# Fitting a nanobody to a Tumebacillus histidine kinase

The chemical problem at this site was a mixed surface. The target, a histidine kinase from Tumebacillus (possibly a single domain of it), presented helices on which aromatic and aliphatic side chains lay among acidic ones. Covering such a surface buries nonpolar groups, but risks stripping water from nearby charges.

Target sequence: MNSRFEFQFDERLGIQIPVQHHDWDEYTREEQEDVIHRWEAIRSRIPDRIKALEEIIEDRQLKISVEEDWDVVIALYEDVFTIASVINDLNNWMRLEPSTTYVEGHGLAEEHTSREKD

Starting nanobody (VHH): QVQLVESGGGLVQAGGSLRLSCAASGFTFSNAGMAWYRQAPGKEREWVAAIIIIDGFTRYADSVKGRFTISRDNAKNTVYLQMNSLKPEDTAVYYCNVRDLNTGPRFTSYWGQGTQVTVSA

A model of the two together, with the target as the first chain:
């Protein structure tokens, strides 16, 4: 059967994201344990990913402080807003427990982020 | 629908003051970068002053530093340009501009219709 629980790399978030094809209780115990271990490994790297993104934000803020060209300033602010949205989404994913039921295969990384307007 | 409603332009003698207003709607105000531009007859449109709404960060063109102040009123979704010590060289149509910073690399820029400022000698 090609209906395994799988992980897809999300380019924006920079991590693999779980994709659940069936209800959790339809997976075998061995499959569930494998998913738990794989997700814990991925989730354990999220804090370092967030820290790296925070350092990029700090770099942009330093550049803003000395930049006089408004077009450059506003582009730097766009980077900060984008990165902040990624950090928010990473925090949300970090809170996800391995046994939690997921929304199957619906572009979770790209369309369900809270970075869209308001 | 993004809407920008400018007001406060008029005729003033050199050395005088005016305050321009730009009331904004149709977007999340706190996500905006807002700016004033001006265009004098026969000249290209030039940037004057700008503000990032969420944190109040401001920048000014060298020609207006110390004379003009941009500010915001978040309760009214309005940006102001306080123009002091006006000179005949400040005569122009002043335009409000908004850019939504939260739309990623495809942000949209909107312009007001402009308000005339005339400074007589």
């Amino acid at each position: 059967m090609n209906s395994r629980f799988e992980f897809q790399f999300d380019e924006r978030l920079g991590i693999q994201i779980p994709v659940q094809h069936h209800d959790w209780d339809e997976y075998t115990r061995e499959e569930q344990e494998d998913v738990i271990h794989r997700w814990e490994a991925i989730r354990s790297r999220i804090p370092d990913r967030i820290k790296a993104l925070e350092e990029i934000i700090e770099d942009r803020q330093l550049k803003i402080s000395v930049e006089e060209d408004w077009d450059v300033v506003i582009a730097l602010y766009e980077d900060v807003f984008t990165i902040a949205s990624v950090i928010n989404d990473l925090n949300n994913w970090m809170r996800l427990e391995p046994s939690t039921t997921y929304v199957e295969g619906h572009g979770l990384a790209e369309e369900h982020t809270s970075r869209e307007k308001d | 629908q993004v809407q920008l409603v400018e007001s406060g332009g008029g005729l003033v003698q050199a050395g005088g003051s005016l305050r321009l207003s730009c009331a904004a709607s149709g977007f999340t105000f706190s996500n905006a970068g807002m700016a004033w531009y001006r265009q004098a007859p026969g000249k290209e449109r030039e940037w004057v002053a700008a503000i990032i709404i969420i944190d109040g960060f401001t920048r000014y063109a060298d020609s207006v530093k110390g004379r003009f102040t941009i500010s915001r009123d978040n309760a009214k979704n309005t940006v102001y340009l306080q123009m002091n010590s006006l000179k005949p060289e400040d005569t122009a149509v002043y335009y409000c501009n908004v850019r939504d910073l939260n739309t990623g690399p495809r942000f949209t820029s909107y312009w007001g219709q402009g308000t005339q400022v005339t400074v007589s000698a």

No experiments stand behind these structures or binding outcomes; all are computed predictions. Numbering is sequential along each chain rather than by an antibody scheme. All substitutions were in the binder, each made on the current lead, meaning the best design up to that point.

## Trial 1: L101V

Binder L101, in CDR3, lay against target I74, E78 and F81. There was reason to expect that L101V made binding weaker, so the starting design remained the current lead.

Valine still reached target I74 and F81, but not E78. Elsewhere, binder A35 met target W70, while binder K65 lost its salt bridge to target E68. The shorter side chain probably filled this space less well.

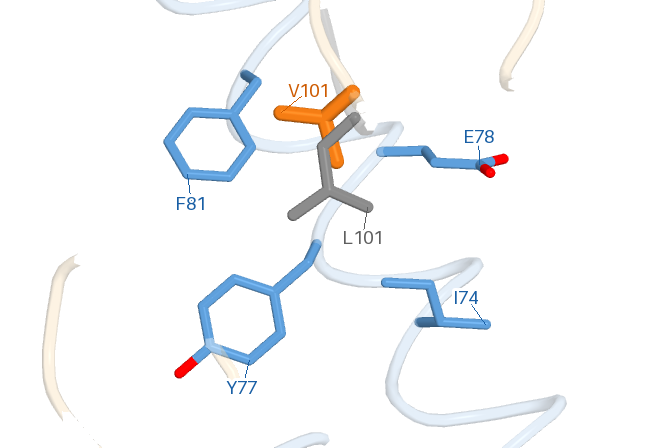
L101V beside target I74, Y77, E78 and F81, with the old side chain gray, the new one orange and target residues blue. Only one of the repeated predictions is pictured each time, with dashes for its possible hydrogen bonds; the discussion ignores those that don't recur across predictions.

## Trial 2: I52V, R59H and F107V

In CDR2, I52 touched target W70 and Y77, and R59 hydrogen-bonded to the target backbone at I64, S65 and E67. In CDR3, F107 rested on target E78. For this variant, predicted binding deteriorated sharply, and it was dropped.

No reliable bound arrangement emerged. Histidine lacks arginine's reach and multiple donors, making R59H a plausible cause, though it was not tested alone.

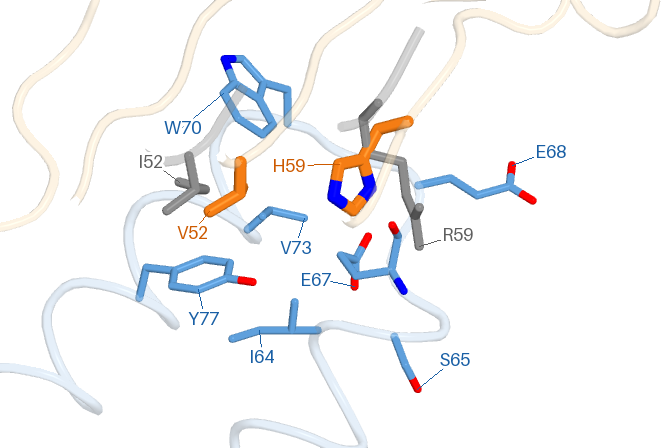
R59H and I52V near target I64, S65, E67, W70 and Y77.

## Trial 3: N31Y and F107Y

N31 in CDR1 contacted target F81, and binder F107 contacted target E78. With tyrosine at both positions, the binder was predicted to bind about as before, and the current lead stayed.

Both contacts survived. Binder Y107 added a hydrogen bond to target T82, but binder K65 lost its salt bridge to target E68. The gain and loss may have cancelled.

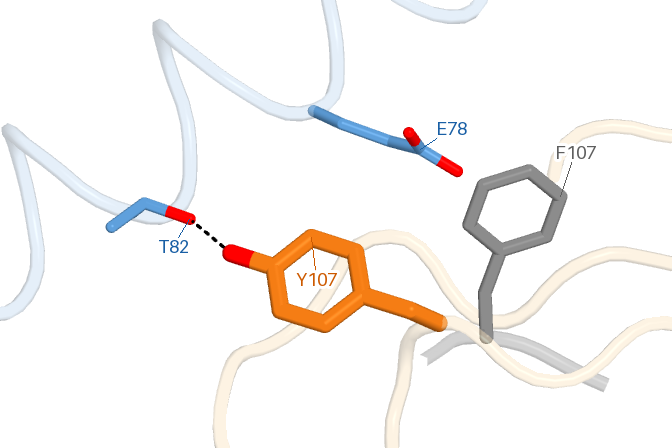
F107Y with target E78 and T82.

## Trial 4: T28K, R99M and F107V

T28 in CDR1 had no steady partner. In CDR3, R99 formed a salt bridge with target D71 and touched I74, while F107 met target E78. According to the prediction, these substitutions made the binder much worse at holding the target, and none was kept.

The variant could not be placed with confidence. Methionine cannot balance target D71's charge, a likely cost, although F107V also appeared in trial 2 and may have contributed.

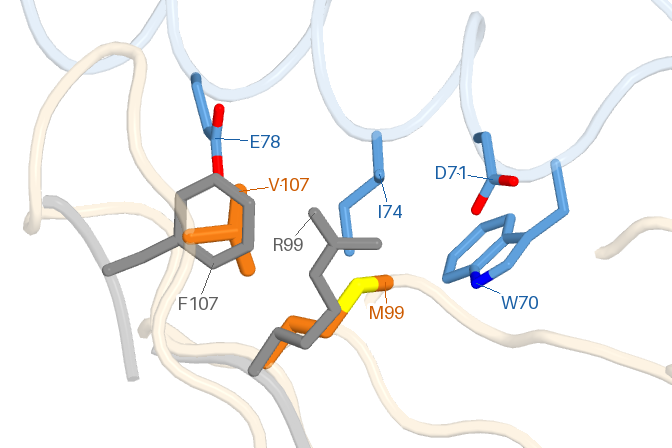
R99M and F107V, laid onto the earlier design's pose, near target W70, D71, I74 and E78.

## Trial 5: P105K

P105 in CDR3 made no lasting contact with the target. There was reason to expect stronger binding from P105K, and it became the current lead.

The lysine formed a salt bridge with target E78, which binder F107 stopped touching. Binder A35, L101 and T103 gained contacts with target W70, Y77 and T82, respectively. Charge pairing probably helped, and removing proline's backbone constraint may have let the loop settle closer.

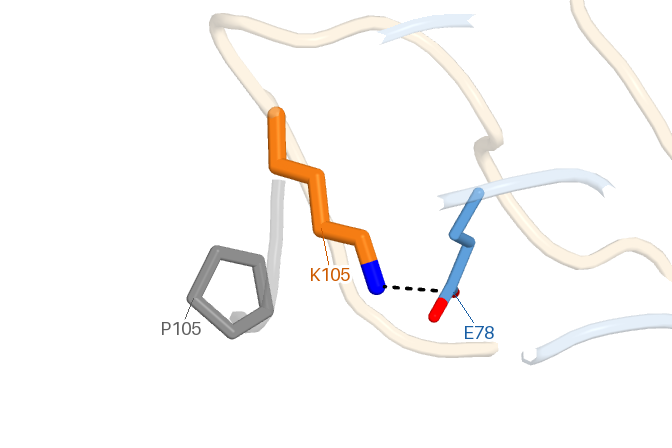
P105K and target E78, with the old binder laid onto the new pose.

## Trial 6: F57Y

F57 in CDR2 nestled among target I64, V73 and Y77. For the F57Y variant, modelled binding deteriorated, so phenylalanine stayed.

Tyrosine kept the contacts with target I64 and Y77 and hydrogen-bonded to the I64 backbone, but lost V73. The new bond apparently did not repay the cost of fitting a hydroxyl into this nonpolar patch.

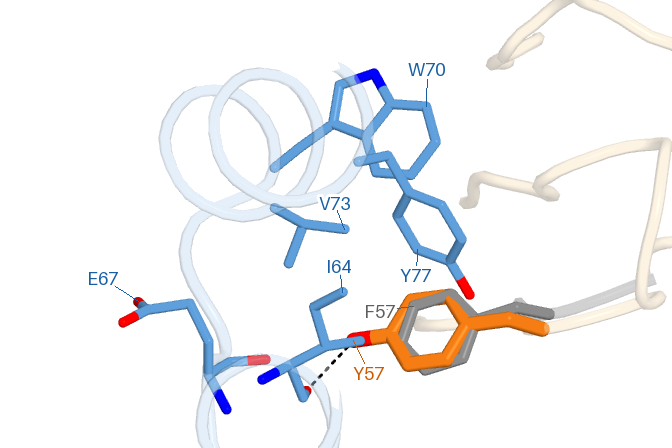
F57Y among target I64, E67, W70, V73 and Y77.

## Trial 7: I52V, D100N and N102S

Binder I52 lay against target W70 and Y77. In CDR3, D100 grazed target E78 and N102 had no steady partner. With these substitutions, the binder was predicted to bind more readily, and all three entered the current lead.

Binder V52 kept both aromatic neighbors, N100 brushed target E78 and D118, and S102 hydrogen-bonded to the target backbone at D118. That bond, or the removal of a negative charge near acidic residues, could explain the gain, but their effects were not separated.

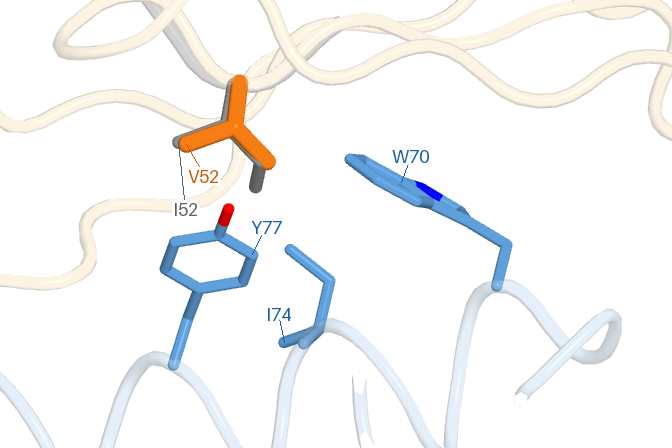
I52V beside target W70, I74 and Y77.

## Trial 8: D55S and S102G

D55 in CDR2 touched and hydrogen-bonded to target Y77, while binder S102 bonded to the backbone of target D118. According to the prediction, the pair left the binder far worse at holding the target, and it was discarded.

There was no trustworthy pose to inspect. Glycine has no hydroxyl to offer, and serine at 55 may have been too short to reach target Y77.

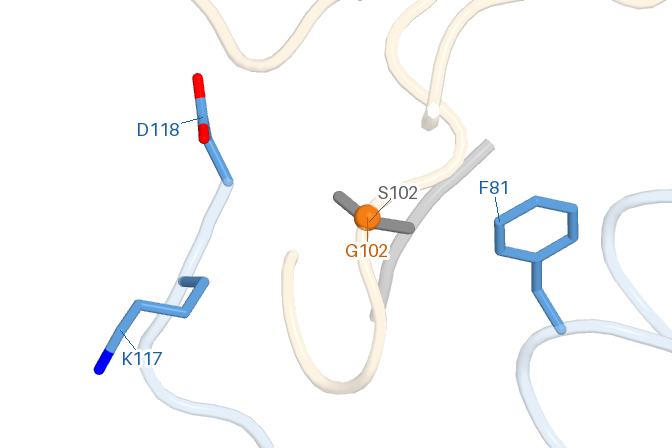
S102G, laid onto the earlier design's pose, near target F81, K117 and D118.

## Trial 9: L101W

Binder L101 now sat against target I74, Y77 and F81. L101W was expected to make binding much weaker, so leucine was retained.

The pose shifted, and tryptophan lost target Y77. Binder N31 left target F81, and binder R59 lost its bonds to target S65 and E68, although binder F107 regained target E78. Since valine had also fared worse, this space seemed to suit leucine's size and shape.

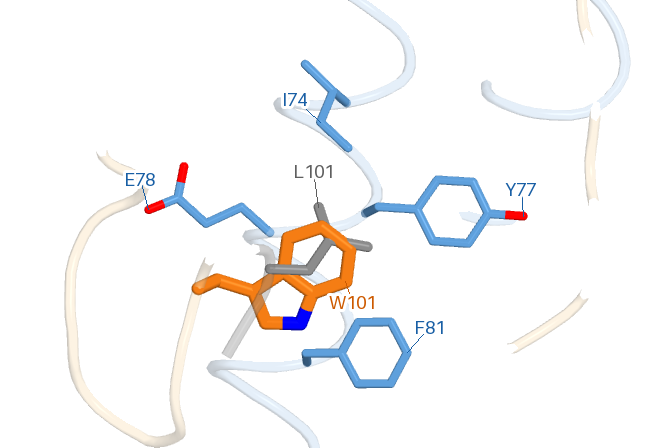
L101W among target I74, Y77, E78 and F81.

## Trial 10: F27M, T28Q and A35G

In CDR1, F27 skimmed target D118, T28 now hydrogen-bonded to it through backbone and side chain, and A35 touched target W70. For this variant, computed binding deteriorated greatly, leaving the current lead unchanged.

None of the replacements held a steady contact. Binder R59 gained a bond to the target I64 backbone but lost its E68 salt bridge, and binder N31 and L101 lost target F81 and Y77, respectively. Losing small CDR1 anchors may have loosened the wider interface.

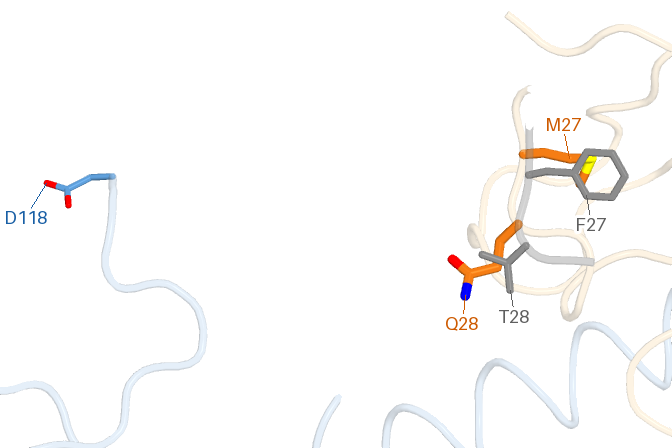
T28Q and F27M near target D118.

## Trial 11: T103E and G104Y

In CDR3, T103 lightly touched target F81, T82 and S85, while G104 had no stable contact. Carrying both substitutions, the binder was predicted to bind more readily and became the current lead.

Binder E103 formed a salt bridge with target R12, touched T82 and hydrogen-bonded to S85. Binder Y104 hydrogen-bonded to target R12, lay along S114, R115 and K117, and paired backbone to backbone with D118. Binder N31 and N100 also gained hydrogen bonds to target D118, and binder R106 met target K117. Together, the substitutions probably helped by extending the interface over the target's loops.

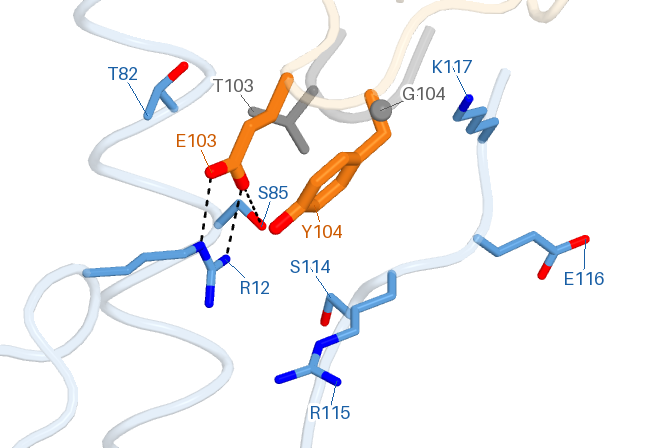
T103E and G104Y with target R12, T82, S85 and S114 through K117.

## Trial 12: S30K, V52I and Y104L

S30 in CDR1 grazed target F81, binder V52 touched target W70 and Y77, and binder Y104 engaged target R12 and the C-terminal tail, S114 to D118. According to the prediction, this set made the binder much worse at holding the target, and it was not kept.

Binder I52 preserved its contacts, but K30 and L104 found no steady partners. Binder T28 and N31 lost hydrogen bonds to target D118, and binder R106 left target K117. Losing the tyrosine's ring and hydroxyl seemed the likeliest cause.

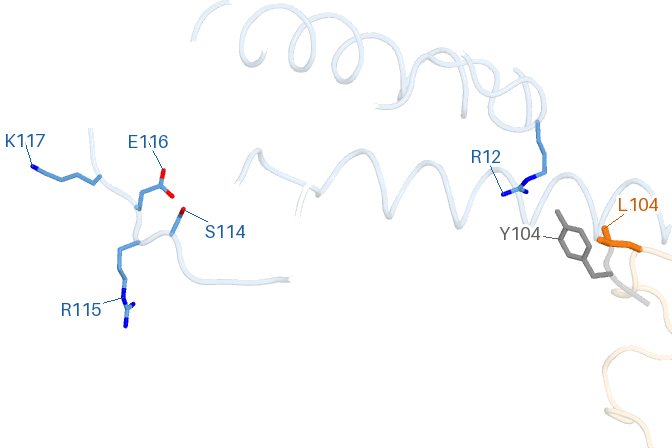
Y104L near target R12 and S114 through K117.

## Trial 13: N31L, K105R and R106Y

Binder N31 touched target F81 and bonded to D118, and binder K105 paired with target E78. R106 in CDR3 lay along target K117 and D118, sharing a backbone hydrogen bond with the latter. There was reason to expect far weaker binding from these substitutions, so the current lead stood.

Binder R105 kept the salt bridge to target E78, joined by binder R99, and L31 still touched target F81. However, binder Y106 disengaged, and binder positions 28 and 31 lost their bonds to target D118. A looser grip on the tail probably explained the decline.

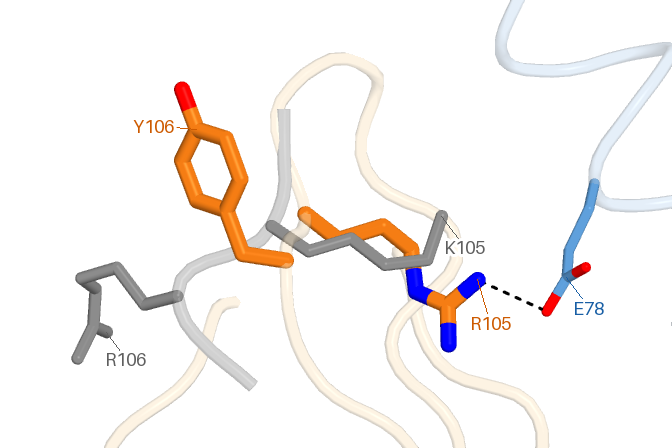
R106Y and K105R with target E78, the old binder laid onto the new pose.

## Trial 14: N100S, L101S and E103D

In CDR3, N100 bonded to the target D118 backbone, L101 covered target I74, Y77 and F81, and E103 engaged target R12, T82 and S85. For this variant, predicted binding fell steeply, and it was set aside.

Its placement was too uncertain to assign contacts. Serine probably could not replace leucine's nonpolar surface, and the other shortened side chains may have missed their partners.

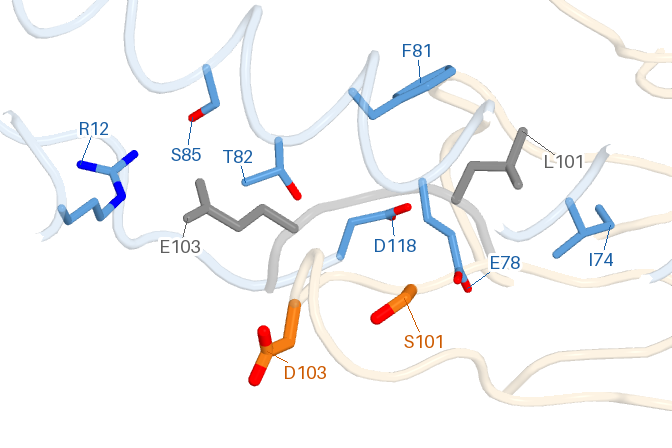
L101S and E103D, laid onto the earlier design's pose, near target R12, I74, F81, T82 and S85.

## Trial 15: S102H and K105Q

Binder S102 now only brushed target F81 and D118, while binder K105 paired with target E78. With both replaced, the binder was predicted to bind far less readily, and neither substitution was adopted.

Binder Q105 had no steady contact, and H102 merely grazed target F81. Binder T28 lost its bonds to target D118, and binder N31 left target F81. Both the missing charge and the disturbed CDR1 contacts may have mattered.

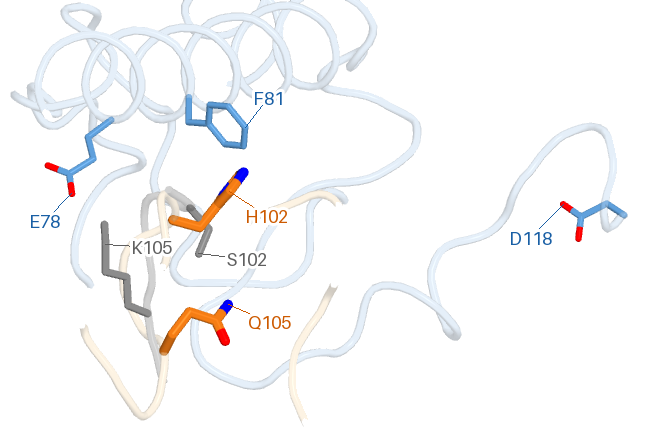
K105Q and S102H near target E78, F81 and D118.

## Trial 16: G33S and E103R

G33 in CDR1 skimmed target W70 and I74, while binder E103 paired with target R12 and contacted T82 and S85. According to the prediction, the variant was far worse at holding the target, and it was dropped.

Binder S33 kept the same faint contacts, but R103 put a positive charge against target R12, suggesting repulsion. Target W70 also lost binder A35 and gained binder F57 and R59, with R59 giving up its salt bridge to target E68, so G33S could not be cleared.

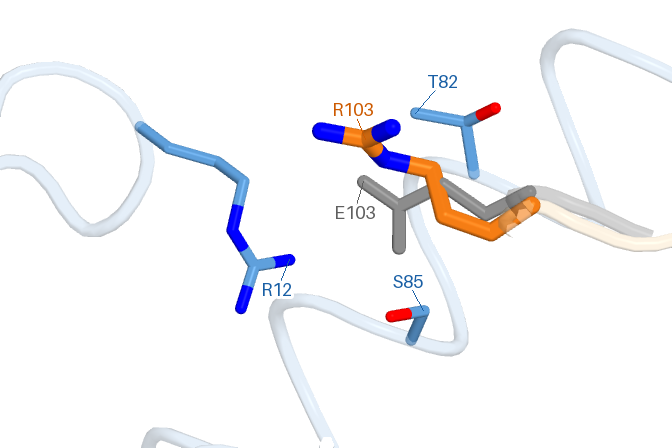
E103R beside target R12, T82 and S85.

## Trial 17: F57L, E103Y and K105G

Binder F57 touched target I64, V73 and Y77, while binder E103 and K105 formed salt bridges with target R12 and E78, respectively. There was reason to expect weaker binding from this combination, and the current lead stayed.

Binder L57 reached only target Y77, and both salt bridges vanished, although binder Y103 still covered target R12, T82 and S85. Binder T28, N31 and R59 also lost hydrogen bonds. These losses probably added up, but the contacts did not explain why the decline was milder than in trial 15.

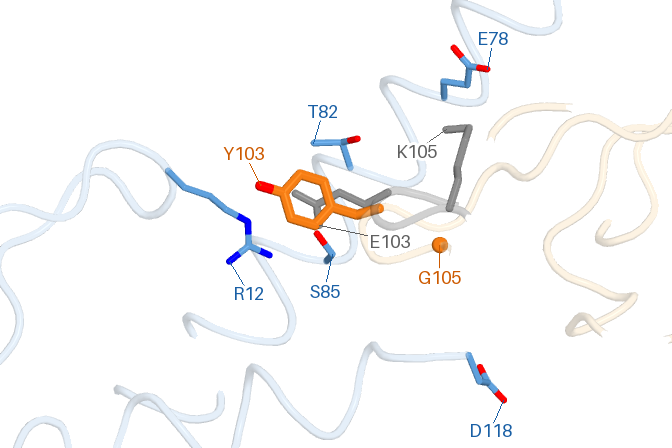
E103Y and K105G near target R12, E78, T82, S85 and D118.

## What this target wants from a binder

The best design came from trial 11 and carried I52V, D100N, N102S, T103E, G104Y and P105K. It was predicted to bind far better than the start, with a confidently modelled interface.

Final sequence: QVQLVESGGGLVQAGGSLRLSCAASGFTFSNAGMAWYRQAPGKEREWVAAIVIIDGFTRYADSVKGRFTISRDNAKNTVYLQMNSLKPEDTAVYYCNVRNLSEYKRFTSYWGQGTQVTVSA

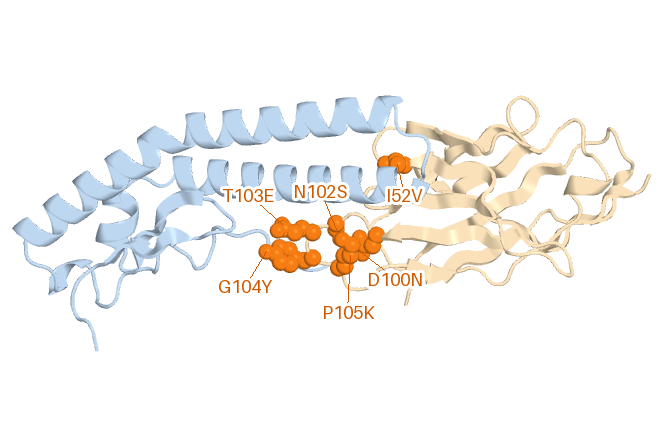
The whole final complex, with the target pale blue, the binder pale orange and side chains that differ from the start as orange spheres.

The predictions favored a nonpolar core, with binder A35, W47, A50 and V52 around target W70, and binder I54, F57 and L101 covering target I64, V73, I74, Y77 and F81 between them. Single substitutions supported phenylalanine over tyrosine at 57, and leucine over valine or tryptophan at 101.

Around that core, they favored complementary charges: binder R59, R99, K105 and E103 facing target E68, D71, E78 and R12, respectively. Of these, only the lysine was tested alone. The favored design also kept binder D55 bonded to target Y77, and held the target's tail with an aromatic Y104, a long R106 and polar T28, N31 and N100.

The predictions argued against resizing binder L101 and, less directly, against placing a positive charge beside target R12, neutralizing the salt bridges or giving up hydrogen bonds to target D118.